# Reading a nanobody interface on a bacterial heme-binding protein

The target was a heme-binding protein from Pseudomonadota, possibly a single domain of it, and the binder was a nanobody.

Target sequence: MTISVVDDGGHLLGMVRLDGAAPISAHISPAKAHTAALGQRESKGYEDTINQGRTAFLSVPSLEGMLEGGVPIVVDGQVVGAVGVSGVKSSEDVEIARAGIAALQA

Starting nanobody, numbered sequentially along the chain: QVQLVESGGGLVQAGGSLRLSCAASGSVSNIVLMGWYRQAPGKQREVVATSTNSGYTMYADSVKGRFTISRDNDKNTVDLQMNNLKPEDTADYYCRAFQLKGYLYFESYWGQGTQVTVSS

A model of the two together, with the target as the first chain:
Amino acid sequence: MTISVVDDGGHLLGMVRLDGAAPISAHISPAKAHTAALGQRESKGYEDTINQGRTAFLSVPSLEGMLEGGVPIVVDGQVVGAVGVSGVKSSEDVEIARAGIAALQA
Amino acid sequence: QVQLVESGGGLVQAGGSLRLSCAASGSVSNIVLMGWYRQAPGKQREVVATSTNSGYTMYADSVKGRFTISRDNDKNTVDLQMNNLKPEDTADYYCRAFQLKGYLYFESYWGQGTQVTVSS
Repeated sequence: MTISVVDDGGHLLGMVRLDGAAPISAHISPAKAHTAALGQRESKGYEDTINQGRTAFLSVPSLEGMLEGGVPIVVDGQVVGAVGVSGVKSSEDVEIARAGIAALQA
Repeated sequence: QVQLVESGGGLVQAGGSLRLSCAASGSVSNIVLMGWYRQAPGKQREVVATSTNSGYTMYADSVKGRFTISRDNDKNTVDLQMNNLKPEDTADYYCRAFQLKGYLYFESYWGQGTQVTVSS
């Protein structure tokens, strides 16, 4: 799997690609993080909106990775960045992102 | 390690102005948030203003319109311009920085504080 961290503008701060991660995960992971940072919400919300029929969201420029697996990093009520995870089931990608964020805040 | 050094505190009459400055030094890459916090006597420390890496700012309601935060990412500084000061602004003011170390490891750093006293 691949794990990416971006700032609140969606700019990559760091990436970890684990051994055996599919090459596409290194593109999907930062895209999910970018979407979560700019949207200031979990990227799953956009996936759900599109899947429920609002396909006009596919036309939004500069938002890619509207897929479950991106989670904002929140400090004092303010989004300061986001984590994106790709390479396992999308619900597990979110669990990994949340666990990482919880460890940062402990 | 990041070190934060505050300056600019002091005594000022109500209605006056002060400018606080904070400089970060040491290993200063990937500071994703800098901000000013304050603690008045007998109260908990509270956020005053913050600035993200992209320059998005937030202010406590009690200071909106009077205080302006500015951040220079190249110099790793954050300043707080405080105008129309009121006695209730009297507090110790602290600079804080959040830094990403490693891919998911954040550290929080605090300055030693600078006292602001606003006389009536």

The site combined a hydrophobic patch, built from strands and an adjoining helix, with a polar rim that included target Asp8, Asp76 and Gln78. Initially, the nanobody's CDR1 and CDR3 loops lay on the patch, while CDR2 and two framework-level contacts near the loop bases met the rim.

Every structure and binding change here was a computational prediction, not an experimental observation. Each variant was built on the running best and compared with it, and only improvements were carried forward.

## 1. p.Lys101Phe

In CDR3, p.Lys101Phe was predicted to strengthen binding and became the running best. The lysine had no stable target contact, and the phenylalanine only grazed target Val5. Meanwhile, binder Leu100 took over from Phe106 in packing against target Ile73. Removing a charge beside a hydrophobic patch may have helped the loop settle, but the new ring's own contact explained little.

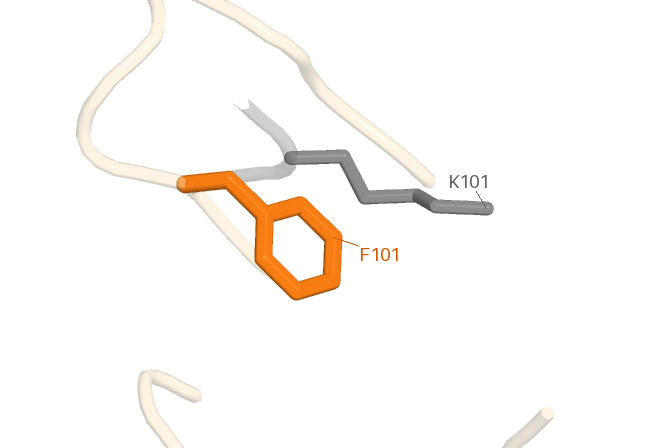
The p.Lys101Phe site, with old side chain gray and new orange; target residues, blue in these close-ups, are too distant to appear here. The close-ups each come from a single predicted structure, whose polar contacts are dashed; only those that persist from model to model count as bonds in the text.

## 2. p.Ser54Asn/p.Leu104Tyr

The pair p.Ser54Asn/p.Leu104Tyr was expected to reduce affinity sharply. In CDR2, Ser54 had hydrogen-bonded to target Asp8 through both backbone and side chain. In CDR3, Leu104 had nestled among target Val5, Val83, Gly100 and Leu104. The variant could not be placed reliably, so its new contacts were unknown. Either larger side chain might have crowded a close fit.

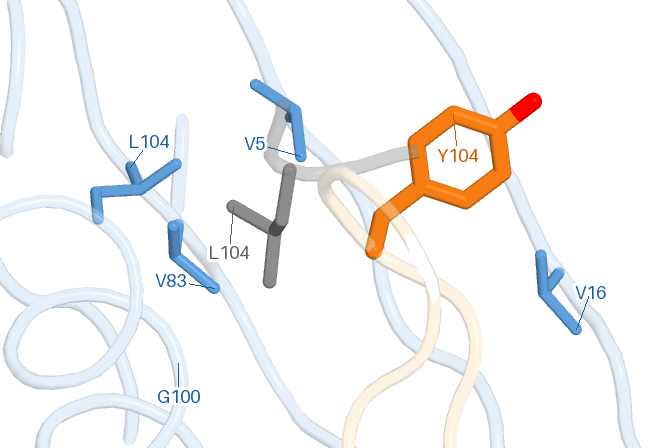
Binder p.Leu104Tyr with target Val5, Val16, Val83, Gly100 and Leu104.

## 3. p.Glu107Asn

Predicted binding was essentially unchanged by p.Glu107Asn. Neither side chain at this CDR3 position made lasting contact with the target, which probably explained why losing the charge mattered so little.

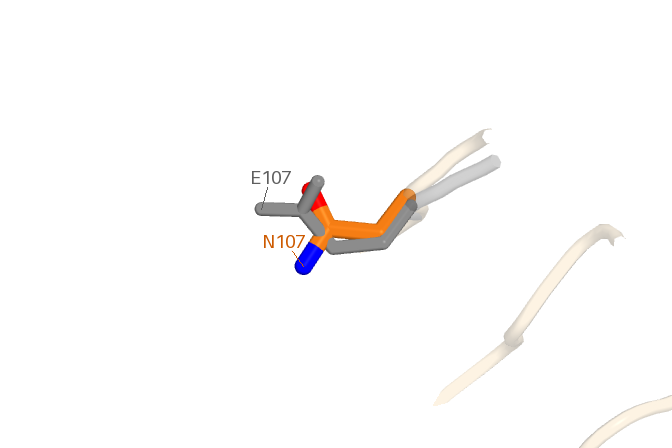
The p.Glu107Asn site, with no target residue near enough to draw.

## 4. p.Phe98Tyr/p.Tyr105Phe

Together, p.Phe98Tyr/p.Tyr105Phe left expected affinity about level. These CDR3 mutations added one hydroxyl and removed another. Either ring at 98 rested on target Val75, and either ring at 105 merely brushed target Leu104. Binder Asn30 picked up a contact with target Leu13, but the running best stood.

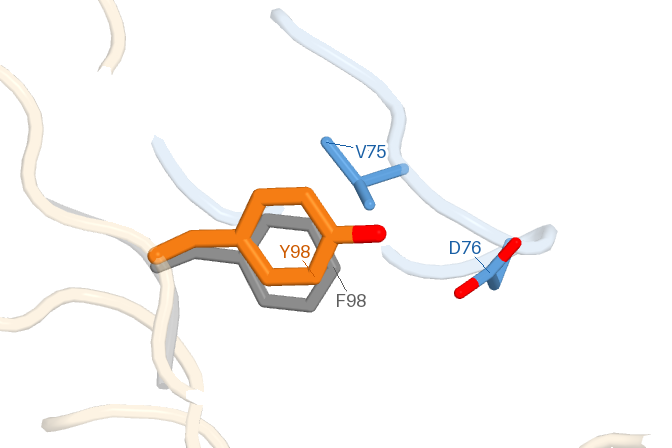
Binder p.Phe98Tyr beside target Val75 and Asp76.

## 5. p.Met58Gly/p.Phe98Tyr

The combination p.Met58Gly/p.Phe98Tyr was predicted to strengthen binding, and both mutations were kept. In CDR2, Met58 had leaned on target Gln78, which glycine scarcely reached, while Tyr98 preserved the contact with target Val75. Binder Leu33 now met Gln78 and Phe106 reached target Ile73 and Val80, although Tyr56 lost a backbone hydrogen bond to Gln78.

Removing the methionine may have let the surfaces sit closer. Tyr98 had brought no evident gain in variant 4, but neither mutation was tested alone, so the credit stayed with the pair.

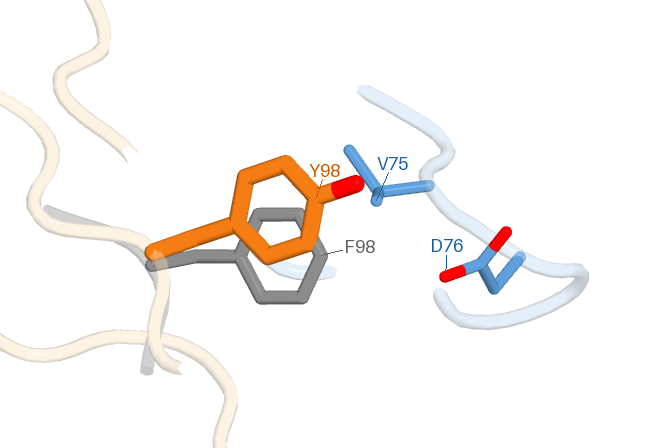
Binder p.Phe98Tyr, from this pair, with target Val75 and Asp76.

## 6. p.Tyr56Leu/p.Leu100Met

With p.Tyr56Leu/p.Leu100Met, affinity was expected to fall. Position 56 in CDR2 traded packing on target Gln40 for a backbone hydrogen bond to target Gln78. In CDR3, methionine touched the same target residues as leucine: Val5, Leu13 and Ile73. Binder Tyr98 gained a hydrogen bond to target Asp76 and Thr52 packed against target Asp8, but Ser54 lost its bond to the backbone of target Gly9. A shifted CDR2 or the more flexible methionine could have been responsible.

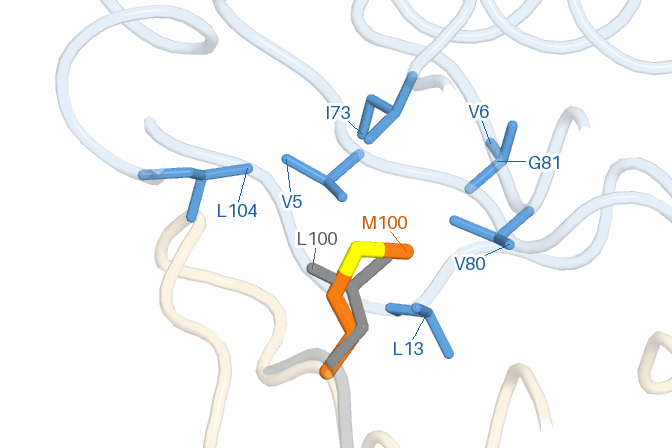
Binder p.Leu100Met among target residues including Val5, Leu13 and Ile73.

## 7. p.Phe101Trp/p.Tyr105Met

No appreciable change in binding was predicted for p.Phe101Trp/p.Tyr105Met. Like their predecessors in CDR3, Trp101 only skimmed target Val5 and Met105 only skimmed target Leu104, suggesting that both positions were peripheral. A hydrogen bond from binder Tyr98 to target Asp76 appeared without a net benefit.

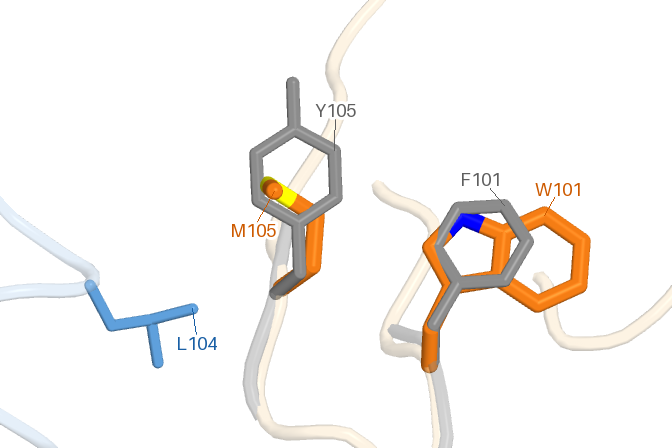
Binder p.Phe101Trp/p.Tyr105Met with target Leu104.

## 8. p.Phe106Leu

The CDR3 mutation p.Phe106Leu was expected to enhance affinity and joined the running best. Phenylalanine had touched target Ile73, Val75, Val80 and Leu104, whereas leucine retained only Leu104. Binder Tyr98 again formed its hydrogen bond to target Asp76, but that bond had also appeared in variants 6 and 7, so it was an unlikely sole explanation. Perhaps the smaller side chain relieved crowding; the contacts alone did not account for the gain.

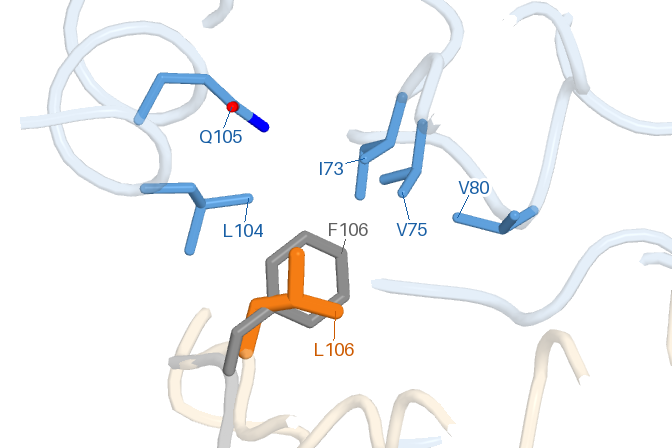
Binder p.Phe106Leu with target Ile73, Val75, Val80, Leu104 and Gln105.

## 9. p.Leu100Val/p.Leu104His

A large loss of binding was predicted for p.Leu100Val/p.Leu104His. The shorter Val100 held on to target Leu13 but no longer reached Val5 or Ile73. His104 gave up the leucine's packing on target Val5, Val83, Gly100 and Leu104, only glancing off Ala103 and Leu104. Elsewhere, contacts shifted in all three binder loops.

Shortening one leucine and making the other polar probably left the hydrophobic patch poorly covered. Both replacements of binder Leu104 had accompanied steep predicted losses, though each came with a second mutation.

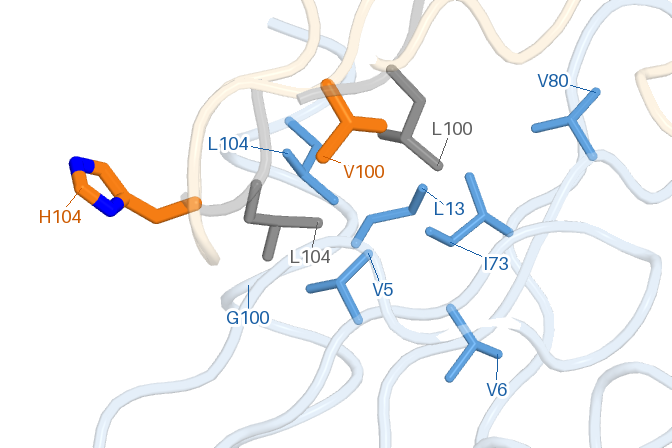
Binder p.Leu100Val/p.Leu104His facing target residues including Val5, Leu13, Ile73, Gly100 and Leu104.

## 10. p.Tyr98Arg

Expected affinity held roughly steady with p.Tyr98Arg. Arginine still lay against target Val75, presumably through its aliphatic stem, but lacked the tyrosine's hydrogen bond to target Asp76. Binder Arg96 formed a salt bridge with that aspartate, possibly compensating. Tyr98 stayed in the running best.

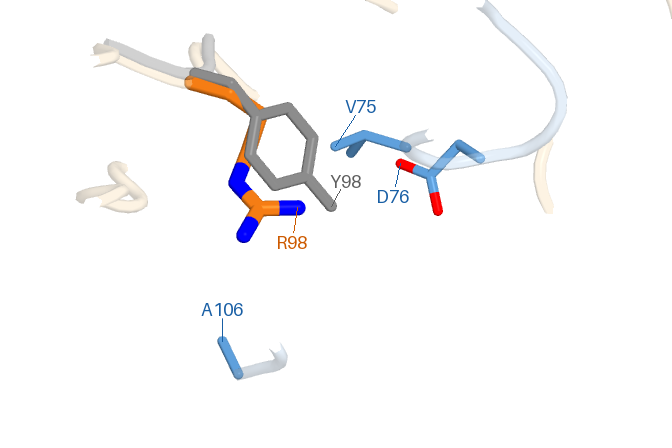
Binder p.Tyr98Arg with target Val75, Asp76 and Ala106.

## 11. p.Tyr56Trp

Introducing p.Tyr56Trp made little difference to predicted binding. Both aromatic residues packed against target Gln40, so the larger ring apparently found nothing extra to grip. Binder Asn30 lost touch with target Leu13 at no evident cost.

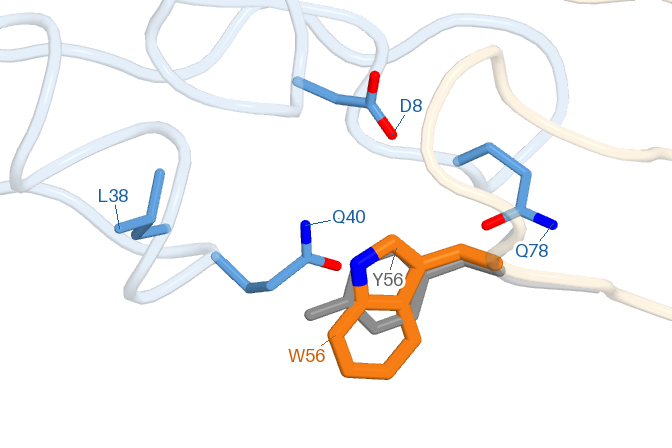
Binder p.Tyr56Trp with target Asp8, Leu38, Gln40 and Gln78.

## 12. p.Thr57Ser

In CDR2, p.Thr57Ser was expected to leave affinity much as it was. Thr57 had made a backbone hydrogen bond to target Gln78, which serine hardly contacted. Neighboring Tyr56 supplied such a bond instead, while leaving target Gln40. The loop seemed able to satisfy Gln78 from either position.

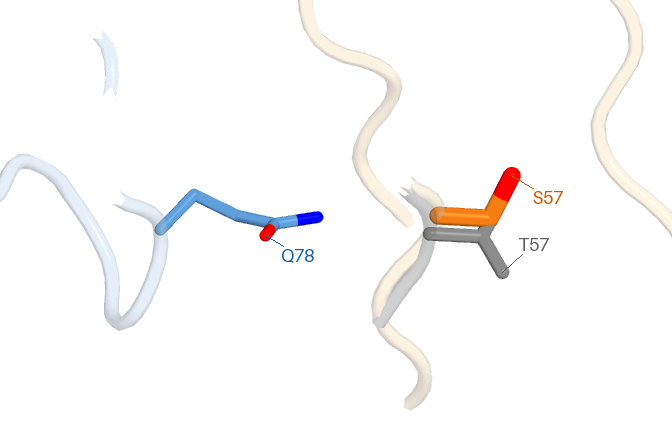
Binder p.Thr57Ser beside target Gln78.

## 13. p.Thr52Lys

The CDR2 mutation p.Thr52Lys was predicted to weaken binding. Threonine had hydrogen-bonded to target Asp8 and packed on Gln78. Lysine packed on both, made a salt bridge with Asp8 and bonded to the backbone of target Val79. However, binder Ser54 lost its bond to target Gly9, Tyr56 left target Gln40, and Asn30 left target Leu13. The long side chain may have displaced its neighbors, outweighing an attractive charge pair.

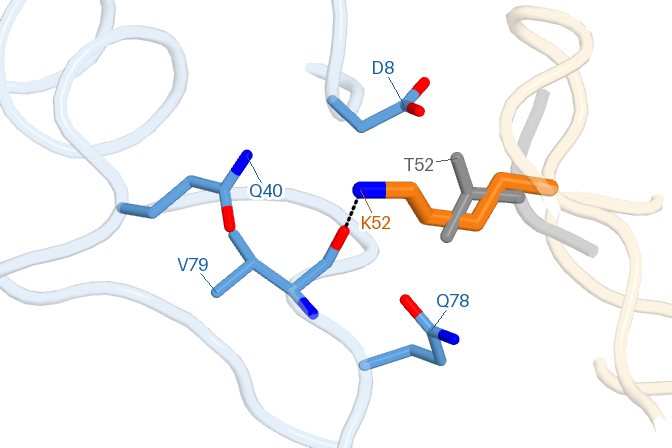
Binder p.Thr52Lys with target Asp8, Gln40, Gln78 and Val79.

## 14. p.Thr50Phe

Affinity was expected to drop with p.Thr50Phe. At the base of CDR2, a hydrogen bond to target Gln78 gave way to ring packing on the same residue. Other CDR2 residues gained packing on target Asp8 and Gln78, but binder Leu33 lost target Val75 and Gln78, and the bond from Ser54 to target Gly9 disappeared again. The ring was probably too bulky here, and it offered the glutamine no hydroxyl partner.

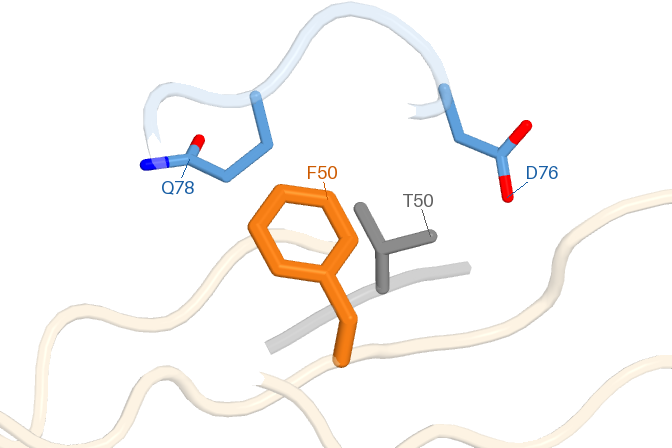
Binder p.Thr50Phe with target Asp76 and Gln78.

## 15. p.Arg96Lys

For p.Arg96Lys, predicted binding stayed about the same. At the base of CDR3, arginine only grazed target Asp76 in the running best, and lysine made no persistent contact. There was apparently little to lose.

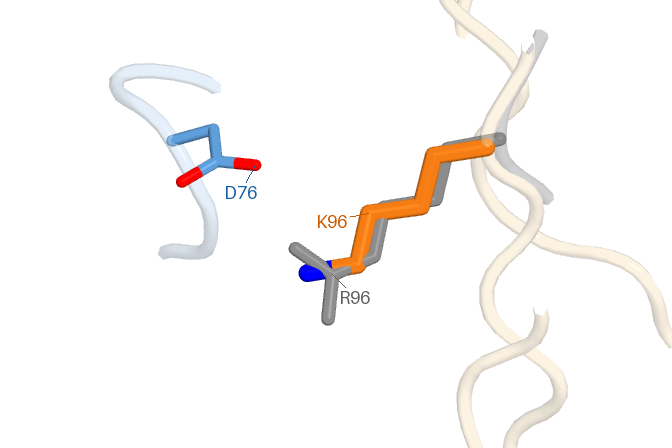
Binder p.Arg96Lys near target Asp76.

## 16. p.Asn53Ser

The CDR2 mutation p.Asn53Ser had no clear effect on expected affinity. Asparagine had lightly touched target Asp7 and Asp8, whereas serine hydrogen-bonded to Asp8. With binder Thr52 and Ser54 already engaging that aspartate, another partner may have been redundant.

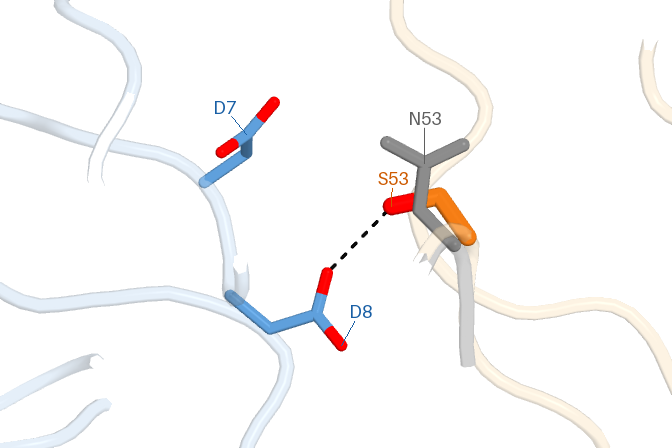
Binder p.Asn53Ser with target Asp7 and Asp8.

## The resulting design

The best design overall came from variant 8 and carried p.Met58Gly/p.Phe98Tyr/p.Lys101Phe/p.Phe106Leu. It was predicted to bind far more strongly than the starting nanobody, with a confidently modelled interface.

Final sequence: QVQLVESGGGLVQAGGSLRLSCAASGSVSNIVLMGWYRQAPGKQREVVATSTNSGYTGYADSVKGRFTISRDNDKNTVDLQMNNLKPEDTADYYCRAYQLFGYLYLESYWGQGTQVTVSS

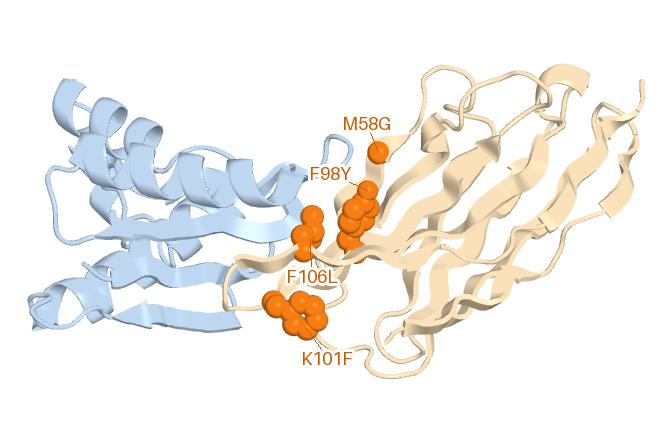
The final complex, with the target pale blue, the binder pale orange and side chains that differ from the start shown as orange spheres.

## What this target wants from a binder

On the hydrophobic patch, the predictions favored keeping leucine at binder positions 100 and 104, together covering target Val5, Leu13, Ile73, Val83 and the helix beside them. Shorter, polar or bulkier replacements were best avoided, although all were tested in pairs. Binder Val32 and Leu33, never mutated, covered target Val80, with Leu33 also reaching Val75. Phenylalanine was preferred to lysine at binder position 101, and leucine to phenylalanine at 106.

At the rim, the predictions favored small hydroxyl-bearing binder residues: Thr50 for target Gln78, and Thr52 and Ser54 for target Asp8. Bulk at 50 or 52 fared worse even when it added contacts, and each variant that lost the bond from Ser54 to target Gly9 was predicted to bind more weakly. Binder Tyr37 and Tyr98 engaged target Asp76, and Gly58 was favored in combination with Tyr98.

Binder positions 53, 57, 96, 105 and 107 tolerated the replacements tried, as did 98 with arginine and 56 with tryptophan. Overall, the predictions favored well-fitted aliphatic side chains on the patch and compact hydrogen-bonding ones at the rim.